Mutating a nanobody against a Mesorhizobium DUF2314 protein

The target was a DUF2314 domain-containing protein from an unclassified Mesorhizobium, possibly just one domain of it.

Target sequence: MSDAPRPGTGKFKLKVMVVDGNVTEHFWVIPFKRTASGFVGVLANEPEMVHNVVFGQDIEFTRDDISDWGYSRNGHQVGSFTVCVMFKKMSKEEADYMRATYGFDC

Starting nanobody, numbered sequentially along the chain: QVQLVESGGGLVQAGGSLRLSCAASGRTLSDYAVGWFRQAPGKERESVAAISRSGDVTHYADSVKGRFTISRDNSKNTVYLQMNSLKPEDTAVYYCAATTGVVINDERTYAYWGQGTQVTVSS

All structures and mutation effects here were inferred from computed predictions, not measured.

The first design, N105A/R108K in CDR3, was predicted to bind more strongly than the starting nanobody. N105 had only grazed target N52 and Q57, and alanine made no consistent contact. Lysine kept the salt bridge that arginine had formed with target D20. Elsewhere, binder H59 lost its packing against target Q57, and binder D56 came near the like-charged target E60. None of that obviously explained the gain, but the pair was carried forward as the current lead.

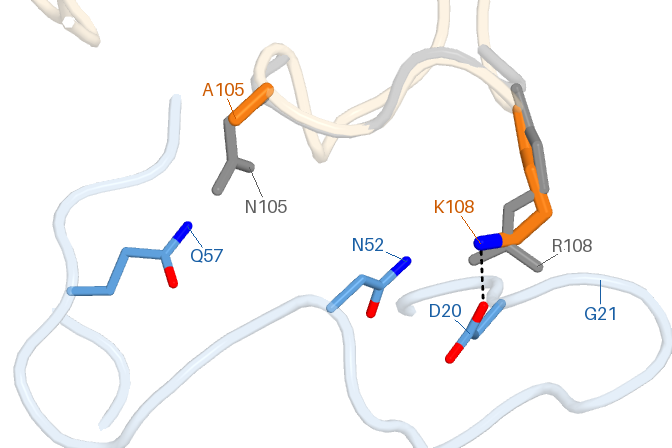
N105A/R108K with target D20, G21, N52 and Q57, showing old side chains in gray, new ones in orange and target residues in blue. Dashes in these pictures mark polar contacts in a single prediction; the text follows the consensus of the predictions, so the two can differ.

V103Y, also in CDR3, was predicted to be very unfavorable for binding. The valine had packed against target N52 and V53, whereas with tyrosine the nanobody could not be placed reliably. A large aromatic ring may not have fit a spot that suited a small branched side chain.

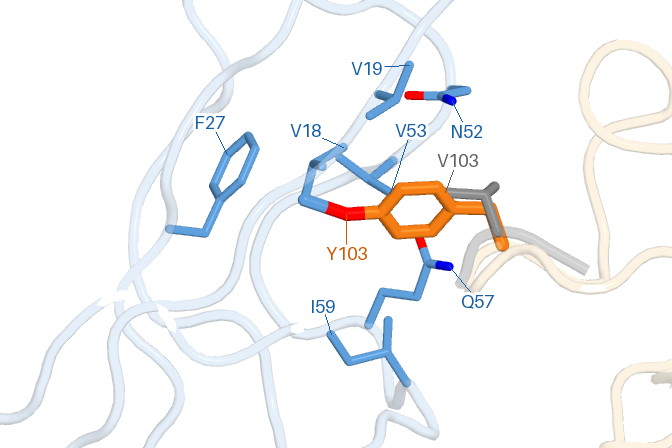
V103Y with target V18, V19, N52, V53 and I59.

On the prediction, V57T/V103R made binding much weaker. Binder V57 in CDR2 had rested on target V40, D58 and I59, and binder V103 on target N52 and V53. No dependable binding mode remained. Both mutations put polar groups into partly hydrophobic contacts, and arginine added length too, so either could have been responsible.

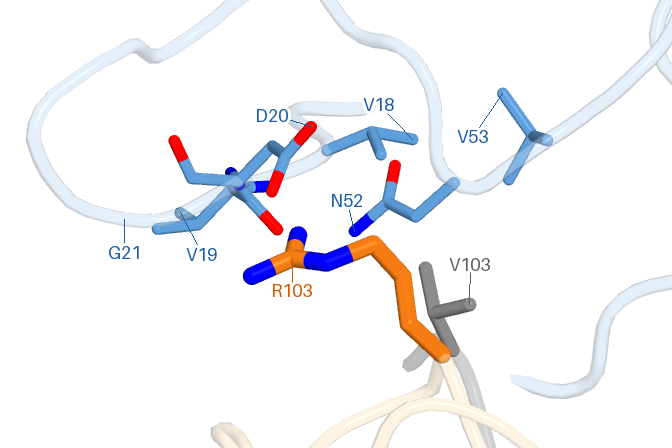
V103R laid onto the earlier design's pose, with target V18, D20, N52 and V53.

With R53S in CDR2, the binder was expected to fall far short of the current lead. The arginine had packed against target S37 while its backbone hydrogen bonded to target E60, and the serine version had no clear docking position. Serine can offer the same backbone bond, so perhaps the long side chain or its positive charge mattered beside this acidic stretch.

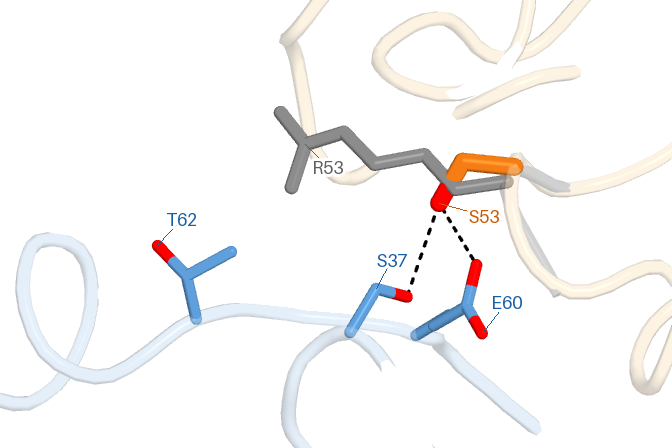
R53S with target S37, E60 and T62.

R53N/K108S left the modelled hold on the target far looser. It replaced the arginine next to target S37 and E60 along with the lysine paired with target D20, and the arrangement of the complex became uncertain. Removing two positive charges facing acidic residues was a plausible cause, though their shares could not be separated.

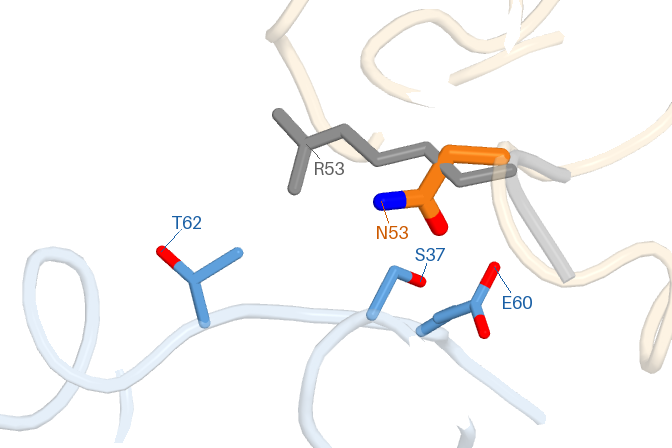
R53N laid onto the earlier design's pose, with target S37, E60 and T62.

Against the current lead, the computed outcome for S54A/V102A was a large loss. Binder S54 in CDR2 had hydrogen bonded to target E60 through both backbone and side chain, while binder V102 in CDR3 had packed against target I59 and D65. The double alanine gave no trustworthy complex, possibly because it removed a bonding hydroxyl from one loop and hydrophobic surface from the other.

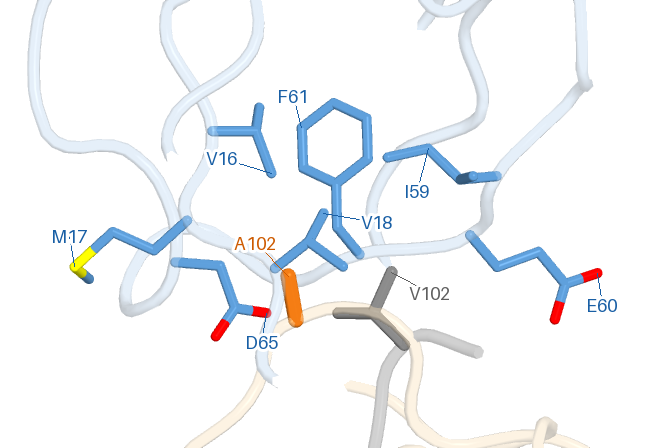
V102A with target V18, I59, F61 and D65.

The S54L variant was predicted to bind far less strongly. This time the serine changed alone, and again the nanobody found no convincing placement. Leucine, like alanine, has no hydroxyl to offer the carboxylate of target E60, which suggested that this hydrogen bond mattered. Its bulk may have added to the problem.

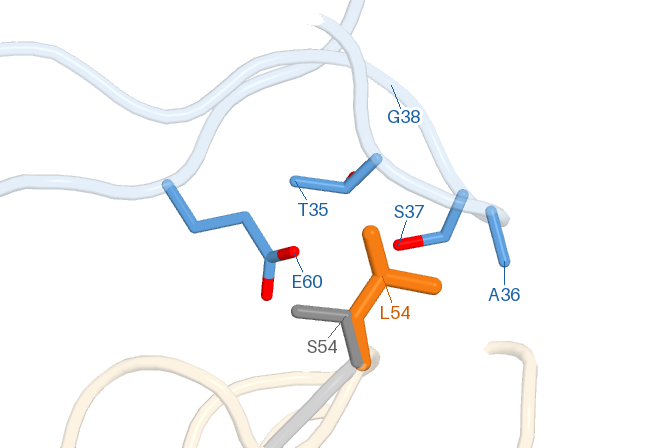
S54L laid onto the earlier design's pose, with target T35, S37 and E60.

The predicted effect of V103H on binding was strongly unfavorable. Valine's packing against target N52 and V53 gave way to an unresolved binding mode. Histidine, tyrosine and arginine are all larger and more polar than valine, so the position seemed to need something compact and hydrophobic, although arginine had not been tried alone.

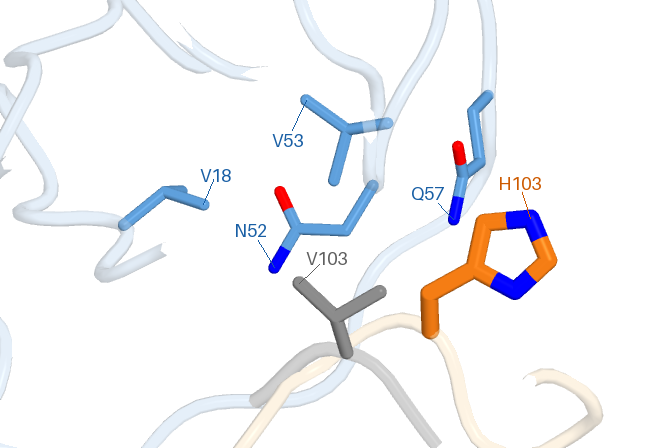
V103H with target V18, N52, V53 and Q57.

S52N/K108I was predicted to weaken binding greatly. Binder S52 in CDR2 had packed against target E60 and hydrogen bonded to it, and binder K108 had supplied the salt bridge to target D20. The new contacts could not be read reliably. Asparagine may have been too long to reproduce the serine's bond, and isoleucine cannot pair with a charge.

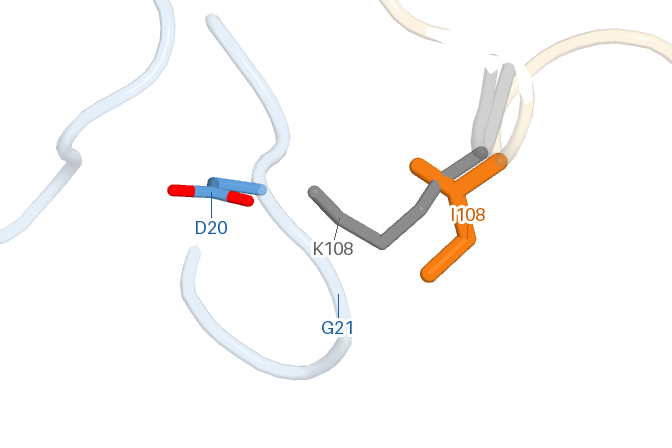
K108I laid onto the earlier design's pose, with target D20 and G21.

With A105S/E107I in CDR3, the binder was expected to outbind the current lead. Serine just brushed target N52, where alanine had made no lasting contact, and neither glutamate nor isoleucine at 107 engaged the target consistently. The contacts therefore explained little. Dropping a negative charge near an acidic surface might have helped, as might a change in loop shape. This design became the current lead.

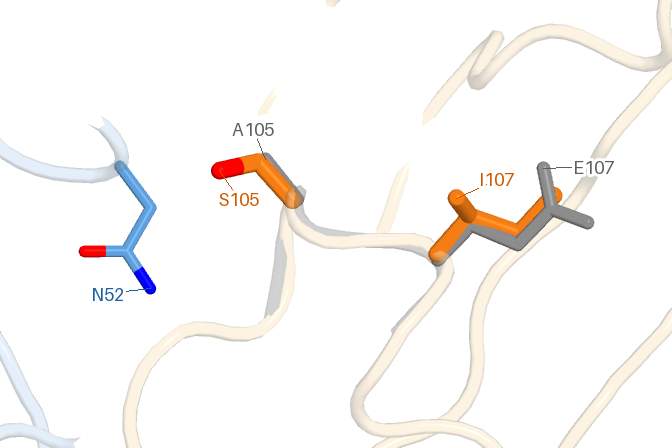
A105S/E107I with target N52.

For R53I/K108L, the modelled grip on the target was much looser. Binder R53 had been lying against target S37 and binder K108 pairing with target D20, and with two hydrophobic replacements no credible complex emerged. Every uncharged residue tried at 108 had now fared badly, but always alongside a CDR2 mutation, so the need for that salt bridge remained an inference.

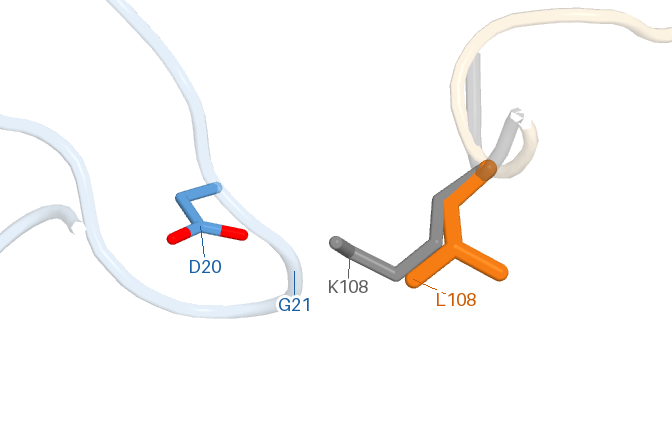
K108L laid onto the earlier design's pose, with target D20 and G21.

D56L in CDR2 came out as a predicted gain over the current lead. The aspartate had only skimmed target K33, T35, V40 and E60, whereas leucine packed against V40. It likely helped by covering a hydrophobic side chain and removing a negative charge near E60. Binder R53 stopped packing against target S37, suggesting that this contact was not what had made the arginine valuable. D56L was kept in the current lead.

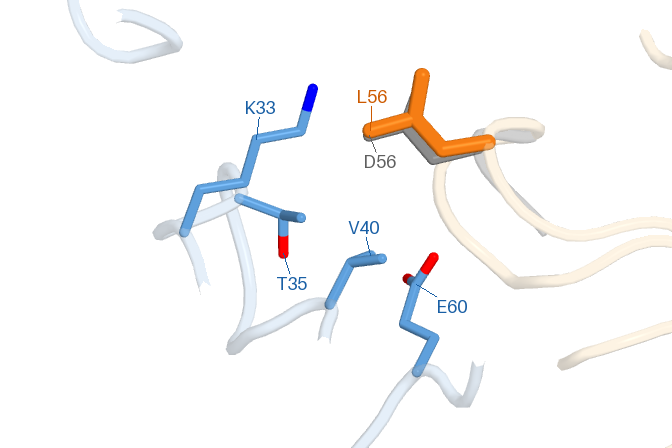
D56L with target K33, T35, V40 and E60.

The S105H/K108R variant was predicted to bind less strongly. Histidine made a hydrogen bond to the backbone of target N52, which serine had hardly reached, and arginine preserved both the packing and the salt bridge with target D20. However, binder V57 lost its packing on target V40, and binder D106 its packing on target N52. The new bond may have come at the price of a poorer fit overall.

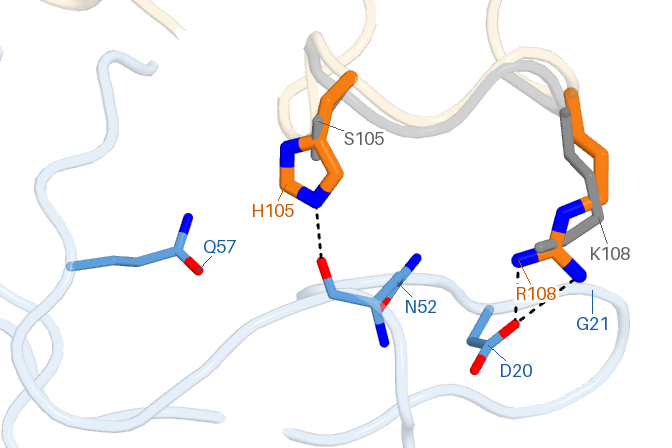
S105H/K108R with target D20, G21, N52 and Q57.

S52P was computed to be highly unfavorable for binding. Proline still packed against target E60 but could not make the serine's hydrogen bond. Binder L56 also shifted from target V40 to T35, and binder K108 lost its packing against target D20. The missing hydroxyl was a likely cause, perhaps compounded by proline constraining the CDR2 backbone.

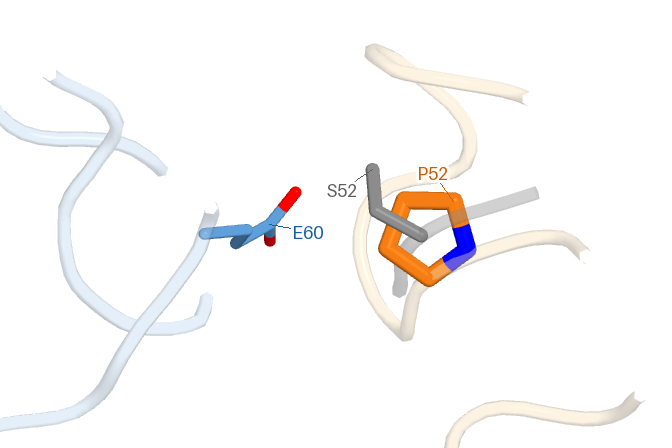
S52P with target E60.

According to the prediction, G55M/D106S made binding far weaker. In CDR2, methionine was as marginal a contact for target E60 as glycine had been. In CDR3, D106 had packed against target N52 and hydrogen bonded to it, while serine scarcely reached it, and binder K108 again lost its packing on target D20. The aspartate's contacts may have outweighed its repulsion from D20, though losing a flexible glycine could also have distorted CDR2.

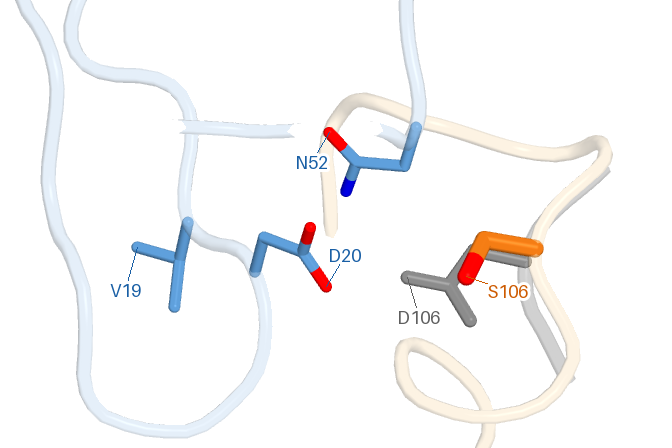
D106S with target V19, D20 and N52.

With V102Y/S105L, the binder was expected to trail the current lead by a wide margin. Binder V102 had sat against target I59 and D65, and binder S105 had lightly touched target N52. The bulkier pair left the docking undetermined. Together with the earlier alanine, this hinted that 102 preferred a valine-sized residue, but neither mutation at that position was isolated.

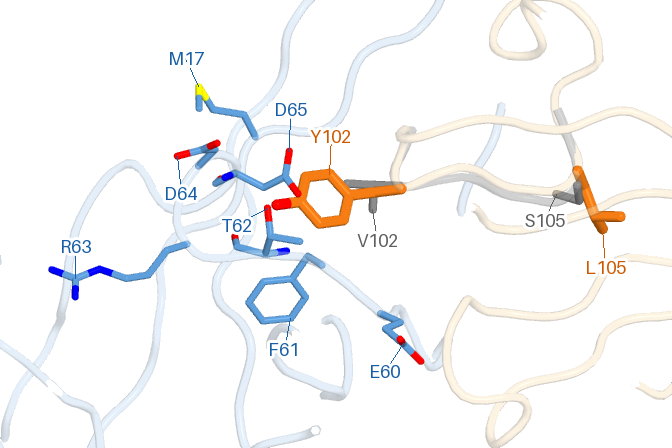
V102Y/S105L laid onto the earlier design's pose, with target M17, F61 and D65.

The best design overall carried D56L/N105S/E107I/R108K. It was predicted to bind far better than the starting nanobody, although its modelled interface was only moderately confident.

Final sequence: QVQLVESGGGLVQAGGSLRLSCAASGRTLSDYAVGWFRQAPGKERESVAAISRSGLVTHYADSVKGRFTISRDNSKNTVYLQMNSLKPEDTAVYYCAATTGVVISDIKTYAYWGQGTQVTVSS

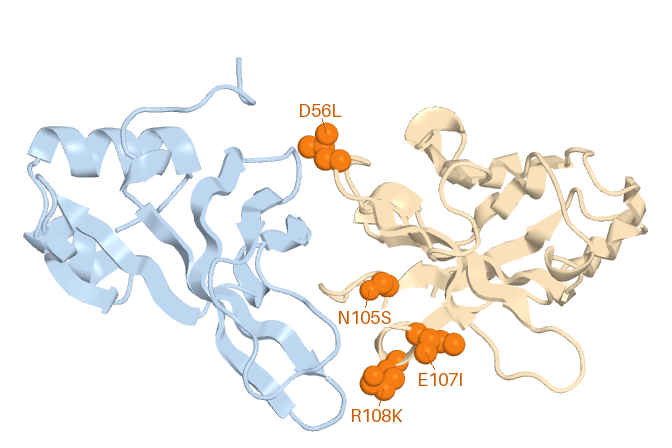
The final complex, with the target in pale blue, the binder in pale orange and side chains differing from the start as orange spheres.

For this target, the predictions favored small hydroxyl side chains at binder 52 and 54 to hydrogen bond with target E60, with arginine retained at binder 53. They favored hydrophobic packing from binder L56 and V57 around target V40, from binder V102 against target I59 and D65, and from binder V103 against target N52 and V53. They also leaned toward keeping binder D106 bonded to target N52 and a positive residue at binder 108 opposite target D20, though that evidence came only from paired mutations. Binder 105 and 107 had little direct contact, and the best design held serine and isoleucine there.

The predictions argued against large or polar residues at binder 103, against removing either CDR2 hydroxyl that bonded to target E60, and against shortening binder R53 or leaving an acid at binder 56. Less firmly, they disfavored resizing binder V102, replacing binder G55 or adding bulk at binder 105.